# Nanobody substitutions against a Xanthomonas DUF1902 protein

An exposed isoleucine, set between a glutamate and two small alanines on one face of a helix, marked the site on the DUF1902 domain-containing protein from Xanthomonas. The starting nanobody covered this helix and also ran its CDR3 loop alongside the target's N-terminal segment. All structures and changes in binding described here came from computation, not measurement.

Target sequence: MTRETTQMKIFQIDDMEWWIGQDAETVRAAVQDEQGRTEEDLEDFEEVSDESLDVLMFQDTDEDELPTSAPRTFREQLAIEVAEGGQFPRLFAAESY

Starting nanobody: EVQLVESGGGLVQAGGSLRLFCAASGFTVRGIIMAWLRQAPGKRREWVALILSSGGTKYAKSVKDRFTISRDNAKNTVSLQMNSLKPEDTAIYFCAKFEYDGSGISLSWGQGTQVTVSS

Backbone model:
């Protein structure tokens, strides 16, 4: 049986956005590069705690930001993102409004 | 010991159907996240379907409305019903489970079962 372990974590950028990535330094650098944010814009940047992964909820939406599925925990969505693979770090979730 | 054994693969004509089975041992499939992945020659492994702890399901866009993941807690199995098969569905299909280790996320899968769809 094949086993693969990955060190993916969720980081809150501000009260509107969360990113997935391997570590805080790499995620912070990617956000600054992609969005042109200053260090001041990211003063509230922090890793989402293990306990918070079961509390924070992810919602699929359509183009009009209407729900298309039941919500699920960030922990469940983290598993989906790891299964999908692709390029990290990247946007994980964002508030609508 | 934890094991995942996939079965049910084979050769099928386009438009046909197959049902894959995943027998789990060493752990219980109830209430955990289980998945089907696939890997075509020369391509990256991609996810196909997930069944969440809650029982909710999620599918890759390419297979939505054609594939159905289900869980049988009494038999400790997960299944993938594949309908309206296309040549691009040709791949080795793997049954996978997730674990959290506090410091990381682990993905484990079996040896896989070959699905070949001919035109």
């Amino acid at each position: 049986m094949t086993r693969e372990t990955t060190q993916m974590k969720i980081f809150q950028i501000d009260d509107m956005e969360w990113w997935i990535g391997q570590d805080a330094e790499t995620v912070r650098a990617a956000v600054q590069d992609e969005q042109g944010r200053t260090e001041e814009d990211l003063e509230d940047f922090e890793e989402v705690s293990d306990e918070s992964l079961d509390v924070l909820m992810f919602q699929d939406t359509d183009e009009d930001e209407l729900p298309t599925s039941a919500p699920r925990t960030f922990r469940e969505q983290l598993a989906i993102e790891v299964a999908e693979g692709g390029q990290f770090p990247r946007l994980f979730a964002a508030e609508s409004y | 010991e934890v094991q995942l054994v996939e079965s049910g693969g084979g050769l099928v004509q386009a438009g046909g159907s197959l049902r894959l089975f995943c027998a789990a041992s060493g752990f219980t499939v109830r209430g955990i996240i289980m998945a089907w992945l696939r890997q075509a020659p020369g391509k990256r492994r991609e996810w196909v379907a997930l069944i969440l702890s809650s029982g909710g399901t999620k599918y890759a866009k390419s297979v939505k409305d054609r594939f159905t993941i289900s869980r049988d807690n009494a038999k400790n199995t997960v299944s993938l019903q594949m309908n309206s098969l296309k040549p691009e569905d040709t791949a080795i299909y793997f049954c996978a489970k997730f674990e959290y280790d506090g410091s990381g996320i682990s993905l484990s899968w079996g040896q896989g079962t070959q699905v070949t769809v001919s035109s």

Each variant was built on the running best, initially the starting nanobody, and compared with it.

## Serine 106 to glutamate

Ser106, in the binder's CDR3, hydrogen-bonded to target Thr5. Changing it to glutamate had a neutral predicted effect, and the starting design stayed the running best. Glu106 formed a salt bridge with target Arg3, while binder Glu99 lost its own bridge to that arginine, so one charge pair may simply have replaced another.

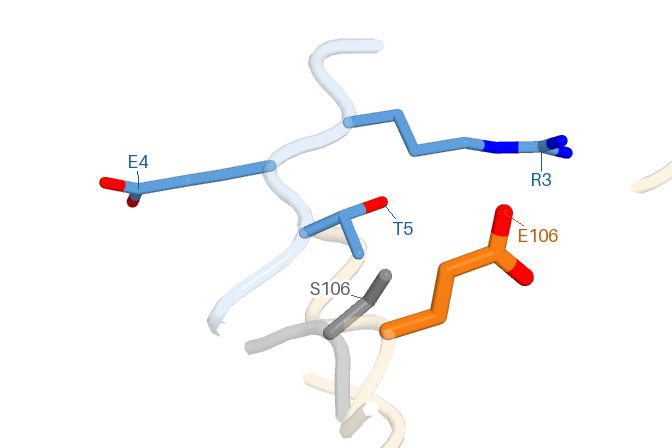
Serine 106 (gray) to glutamate (orange), with target Arg3, Glu4 and Thr5 in blue. In every panel, a dashed line is a polar contact in that particular model; a bond that most other predictions lack is treated as absent in the text.

## Serine 103 to proline

Proline replaced CDR3 Ser103, which had only grazed target Gln7. The predicted effect was positive, making this variant the running best. Pro103 rested against target Ser49 and Asp50, and contacts shifted elsewhere: binder Phe98 reached target Val82, while binder Lys58 lost its salt bridge to target Asp60. Proline restricts the backbone and may have steadied a useful loop shape.

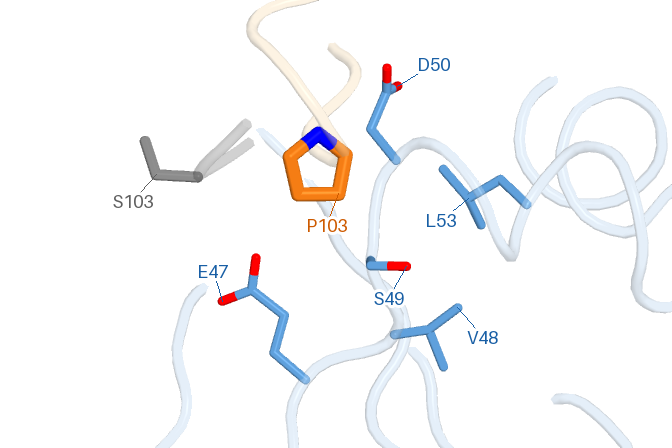
Serine 103 to proline near target Ser49 and Asp50, with the old binder laid onto the new pose.

## Leucine 52 to phenylalanine

In CDR2, Leu52 lay against Glu76 of the target helix. Substituting phenylalanine had a large positive predicted effect and was carried forward. Phe52 spanned target Glu76 and Ile80, and the binder's framework Trp47 gained contact with target Ile80 and a hydrogen bond to target Glu84. The broad ring probably covered the helix more completely than leucine had.

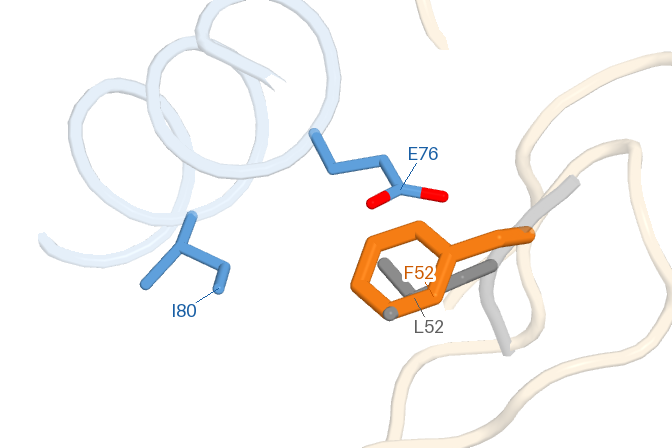
Leucine 52 to phenylalanine, with target Glu76 and Ile80.

## Leucine 107 to histidine

CDR3 Leu107, which touched target Ala83 and shared a backbone hydrogen bond with target Glu4, became histidine. The predicted effect was negative. His107 contacted target Val82 and Ala83, but the backbone bond disappeared, as did the contact of binder Trp109 with target Glu4. A polar ring probably suited this nonpolar patch poorly.

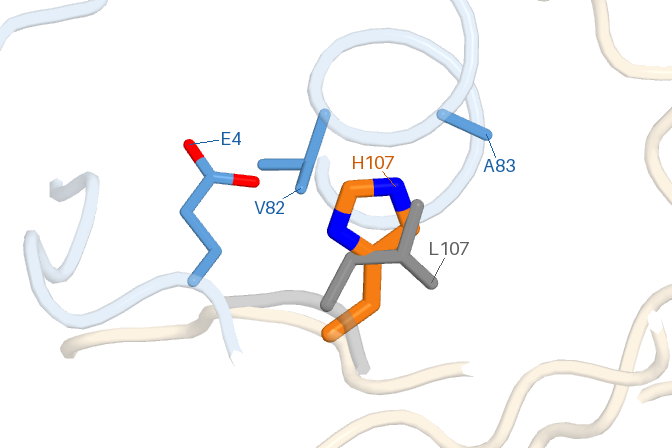
Leucine 107 to histidine, with target Glu4, Val82 and Ala83.

## Serine 106 to alanine

In the running best, binder Ser106 touched target Glu4 and hydrogen-bonded to target Gln7. Alanine here gave a negative predicted effect, so serine stayed. Ala106 touched only target Thr5. Since glutamate had been tolerated earlier, the position seemed to benefit from a side chain capable of polar interactions.

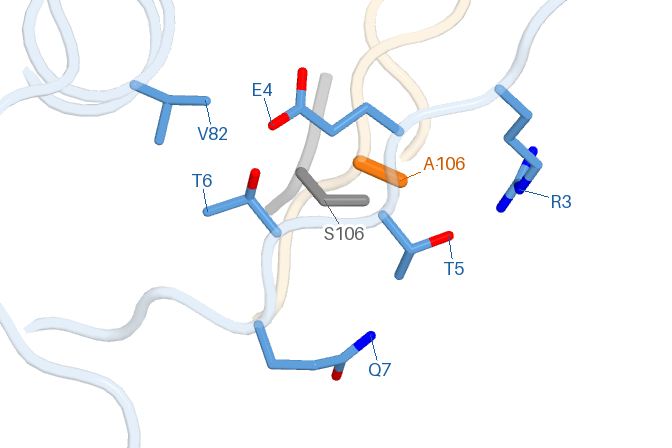
Serine 106 to alanine, with target Glu4, Thr5 and Gln7.

## Phenylalanine 52 to arginine

Arginine took the place of the binder's Phe52, whose ring covered target Glu76 and Ile80. The predicted effect was strongly negative. Arg52 kept neither contact and sat near target Arg72, while binder Ile33 and Trp47 also lost contacts with the helix. Lost nonpolar packing and repulsion between positive charges were both plausible causes.

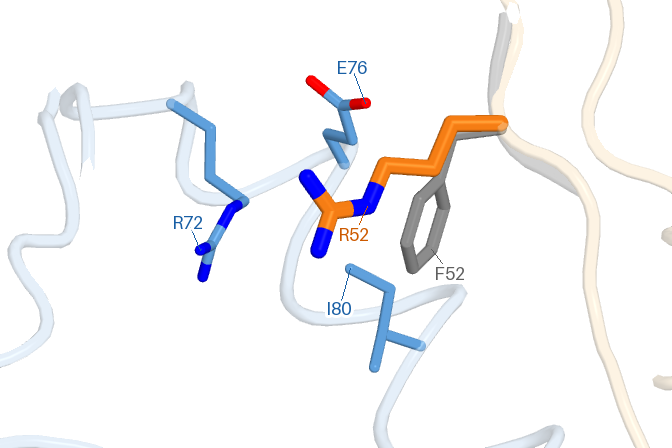
Phenylalanine 52 to arginine near target Arg72, Glu76 and Ile80, with the old binder laid onto the new pose.

## Leucine 107 to isoleucine and serine 108 to arginine

Two CDR3 neighbours changed together: Leu107, which met target Glu4 and Ala83, became isoleucine, and Ser108, which touched target Arg3, became arginine. The pair was predicted to be about neutral and was not kept. Ile107 made backbone hydrogen bonds with target Thr5 and touched target Val82 and Ala83. Arg108 hydrogen-bonded to target Thr2 and formed a salt bridge with target Glu4, while binder Phe98 lost target Val82. The added contacts brought no clear predicted gain.

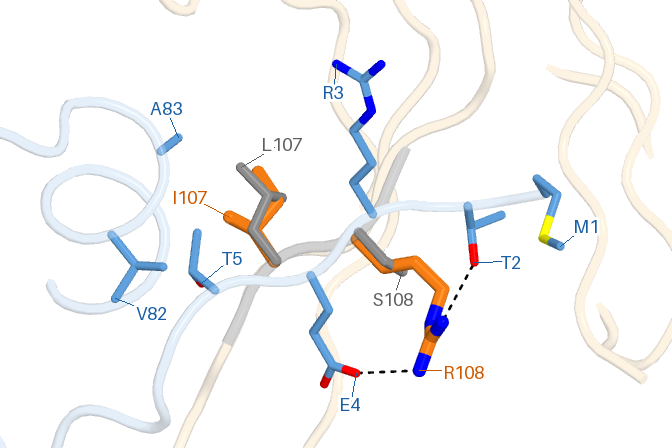
Leucine 107 to isoleucine and serine 108 to arginine, with target Thr2, Glu4, Thr5, Val82 and Ala83.

## Proline 103 to tryptophan

Binder Pro103, then resting on target Asp50, was exchanged for tryptophan. This had a negative predicted effect. Despite its size, Trp103 only brushed target Met8, Lys9 and Glu47. The loop apparently gave up proline's fit and rigidity without finding a place for the larger ring.

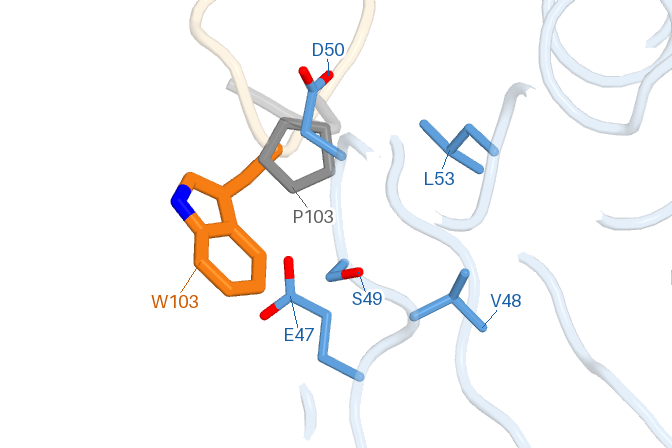
Proline 103 to tryptophan, with target Glu47, Ser49 and Asp50.

## Phenylalanine 52 to leucine and isoleucine 105 to serine

This variant returned binder Phe52, on target Glu76 and Ile80, to leucine. It also put serine in place of CDR3 Ile105, which lay against target Met8, Leu78 and Ala79 and bonded through its backbone to target Gln7 and Met8. Together they had a large negative predicted effect.

Leu52 touched only target Ile80. Ser105 kept the backbone bond to target Met8 but packed against target Leu78 alone. The earlier comparison at position 52 suggested that leucine could explain much of the loss, leaving serine's share uncertain.

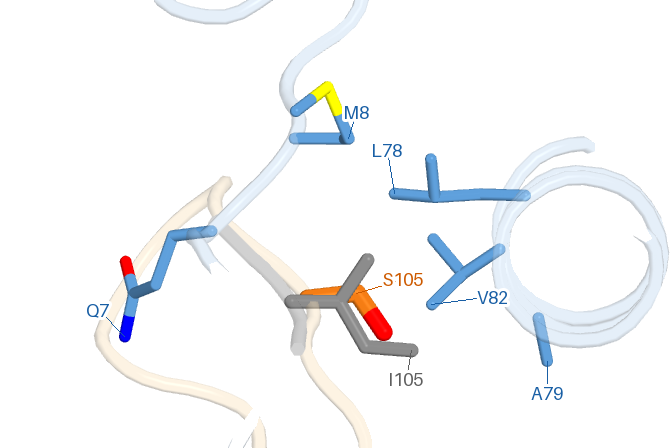
Isoleucine 105 to serine, with target Gln7, Met8, Leu78 and Ala79.

## Isoleucine 33 to leucine and phenylalanine 52 to tyrosine

CDR1 Ile33, which sat on target Ala79, became leucine, while binder Phe52, over target Glu76 and Ile80, became tyrosine. The predicted effect was sharply negative. Leu33 shifted to target Glu76, Tyr52 lay against target Arg72 and Ile80, and binder Lys58, Phe98 and Pro103 all lost packing. The fit over the helix seemed sensitive even to conservative substitutions, though neither was tested alone.

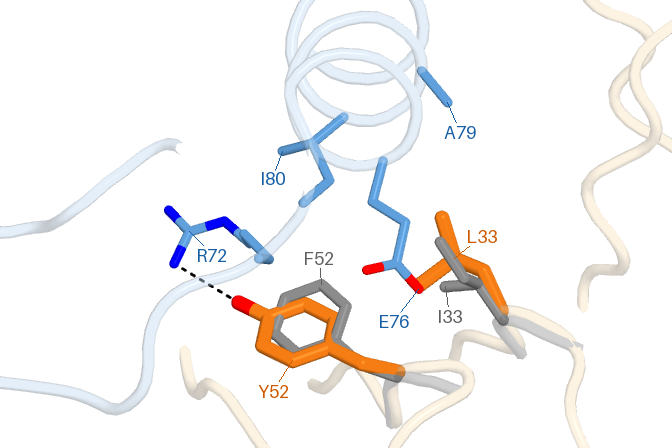
Isoleucine 33 to leucine and phenylalanine 52 to tyrosine near target Arg72, Glu76, Ala79 and Ile80, with the old binder laid onto the new pose.

## Leucine 107 to asparagine

Asparagine replaced binder Leu107, which touched target Ala83 and paired with the backbone of target Glu4. The prediction was negative, and the running best stood. Asn107 lost both interactions and touched only target Val82. As with histidine, a polar side chain appeared to be a poor match for this end of the helix.

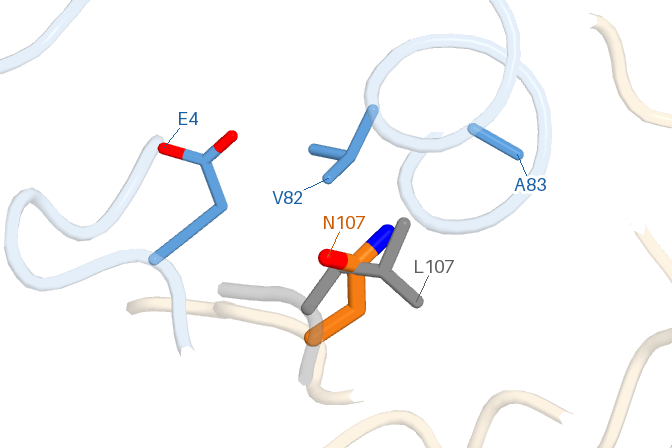
Leucine 107 to asparagine, with target Glu4, Val82 and Ala83.

## Tyrosine 100 to tryptophan and leucine 107 to methionine

CDR3 Tyr100, in only glancing contact with target Gln7 and Arg75, became tryptophan, and binder Leu107, at target Glu4 and Ala83, became methionine. The predicted effect was positive, and both entered the running best.

Trp100 lay against target Leu53, Arg75 and Leu78. Met107 kept the contact with target Ala83 and made backbone hydrogen bonds with target Thr5, while binder Glu99 now sat near the like-charged target Glu4. The larger ring, the flexible nonpolar methionine or both could have improved the fit.

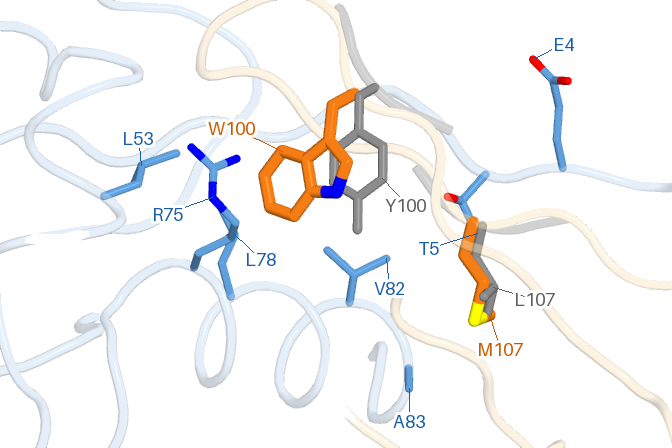
Tyrosine 100 to tryptophan and leucine 107 to methionine, with target Thr5, Leu53, Arg75, Leu78 and Ala83.

## Glycine 102 to phenylalanine and isoleucine 105 to arginine

In CDR3, phenylalanine replaced Gly102, which scarcely reached target Asp50, and arginine replaced Ile105, which nestled among target Met8, Leu78 and Ala79. A strongly negative predicted effect followed. The complex could not be modelled reliably, so no contacts explained the result. A charge in a nonpolar patch or bulk at the glycine could each have disrupted the loop.

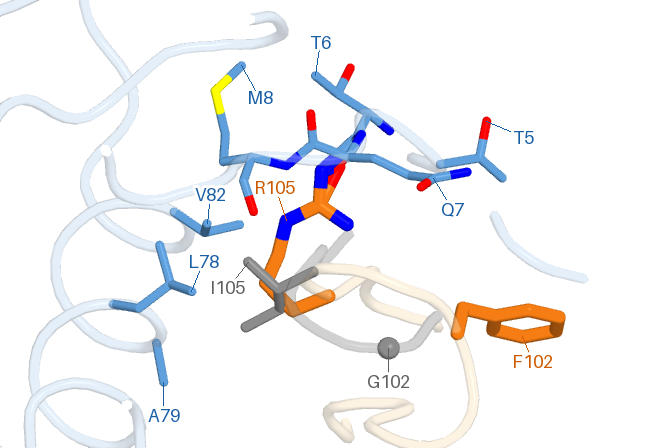
Glycine 102 to phenylalanine and isoleucine 105 to arginine, with target Met8, Leu78, Ala79 and Val82.

## Isoleucine 33 to histidine and methionine 107 to asparagine

Binder Ile33, on target Ala79, became histidine, and binder Met107, against target Thr5 and Ala83, became asparagine. The predicted effect was negative by a wide margin, and no dependable binding arrangement emerged. Both substitutions put polar groups where nonpolar ones had met the helix. Asparagine had already been unfavorable alone, but histidine's contribution could not be separated.

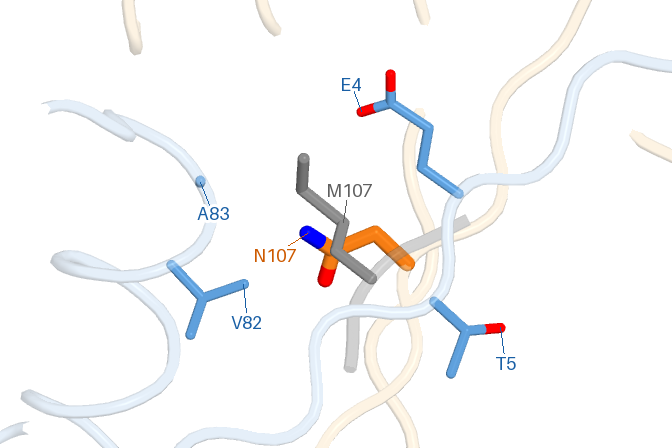
Methionine 107 to asparagine, with target Glu4, Thr5, Val82 and Ala83.

## Glycine 102 to asparagine and methionine 107 to leucine

Here binder Gly102, at the fringe of target Asp50, became asparagine, and binder Met107, at target Thr5 and Ala83, reverted to leucine. The combination had a large negative predicted effect.

Asn102 found no stable partner, Leu107 paired with the backbone of target Glu4, and binder Pro103 lost target Ser49 and Asp50. Glycine may have allowed a turn that positioned the proline, although the reversion could also have contributed by shifting the backbone pairing.

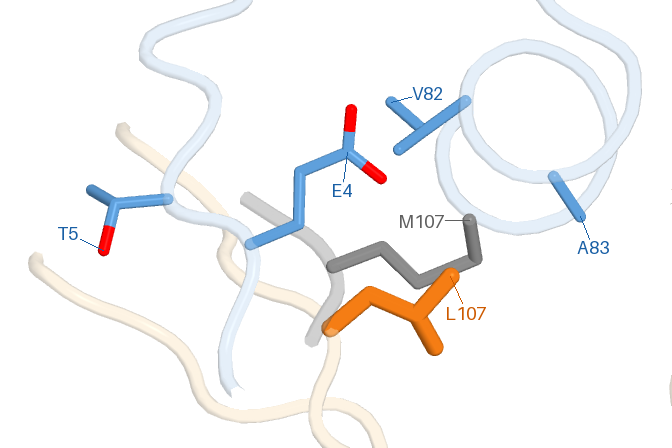
Methionine 107 to leucine, with target Glu4, Thr5, Val82 and Ala83.

## Glutamate 99 to asparagine and glycine 104 to alanine

CDR3 Glu99, close to the similarly charged target Glu4, became asparagine. Binder Gly104, which skimmed target Gln7, Met8 and Lys9, became alanine. With a positive predicted effect, this variant became the running best.

Asn99 hydrogen-bonded to target Glu4, and Ala104 settled against target Gln7 and Lys9. Binder Ser106 gained contacts with target Glu4 and Gln7, though binder Trp100 lost target Leu53. Relief of charge repulsion and the added methyl group were both plausible contributors.

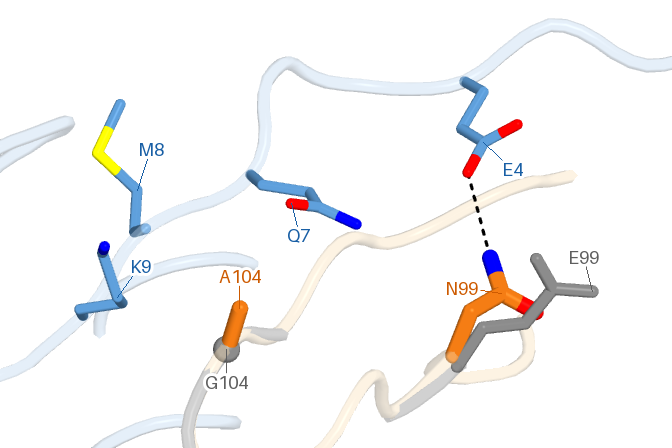
Glutamate 99 to asparagine and glycine 104 to alanine, with target Glu4, Gln7, Met8 and Lys9.

## Isoleucine 33 to arginine

Arginine was substituted for binder Ile33, which rested on target Ala79. The predicted effect was strongly negative, and isoleucine stayed. The variant could not be placed on the target with confidence, so its contacts were unknown. A long, charged side chain probably fitted poorly over the small alanine.

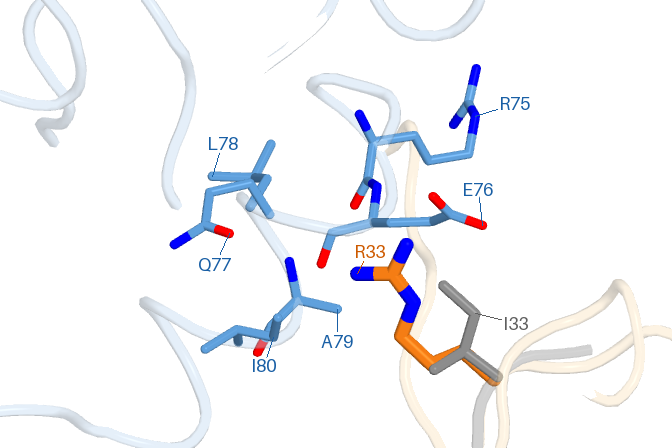
Isoleucine 33 to arginine near target Glu76, Ala79 and Ile80, with the variant laid onto the earlier design's pose.

## The final design

The best design overall carried six substitutions: leucine 52 to phenylalanine, glutamate 99 to asparagine, tyrosine 100 to tryptophan, serine 103 to proline, glycine 104 to alanine and leucine 107 to methionine. Their combined predicted effect relative to the start was strongly positive, and the interface was modelled with confidence.

Final nanobody: EVQLVESGGGLVQAGGSLRLFCAASGFTVRGIIMAWLRQAPGKRREWVALIFSSGGTKYAKSVKDRFTISRDNAKNTVSLQMNSLKPEDTAIYFCAKFNWDGPAISMSWGQGTQVTVSS

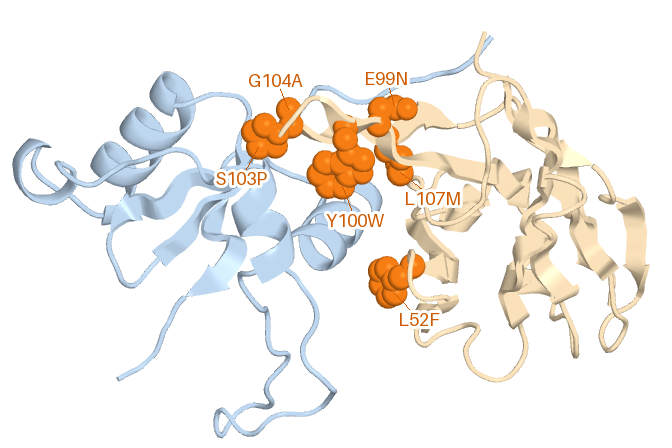
The final complex, with the target pale blue, the binder pale orange and the side chains that differ from the start as orange spheres.

## What the predictions favored

The predictions favored close nonpolar cover of the target helix. Binder Phe52, the clearest single gain, covered target Ile80 together with binder Trp47 and Leu50. The binder's Ile33, Phe98, Ile105 and Met107 covered the patch formed by target Leu78, Ala79, Val82 and Ala83.

Along the target's N-terminal segment, they favored backbone pairing through binder positions 105 and 107 and a polar side chain at 106, with proline at 103 reaching target Ser49 and Asp50. Binder Asn99, Trp100, Ala104 and Met107 were supported only as members of pairs.

The substitutions to avoid in the binder were arginine at 33 or 52, polar residues at 107, tryptophan at 103 and alanine at 106. Replacing Gly102 or Ile105 also looked risky, although each was changed only alongside another position.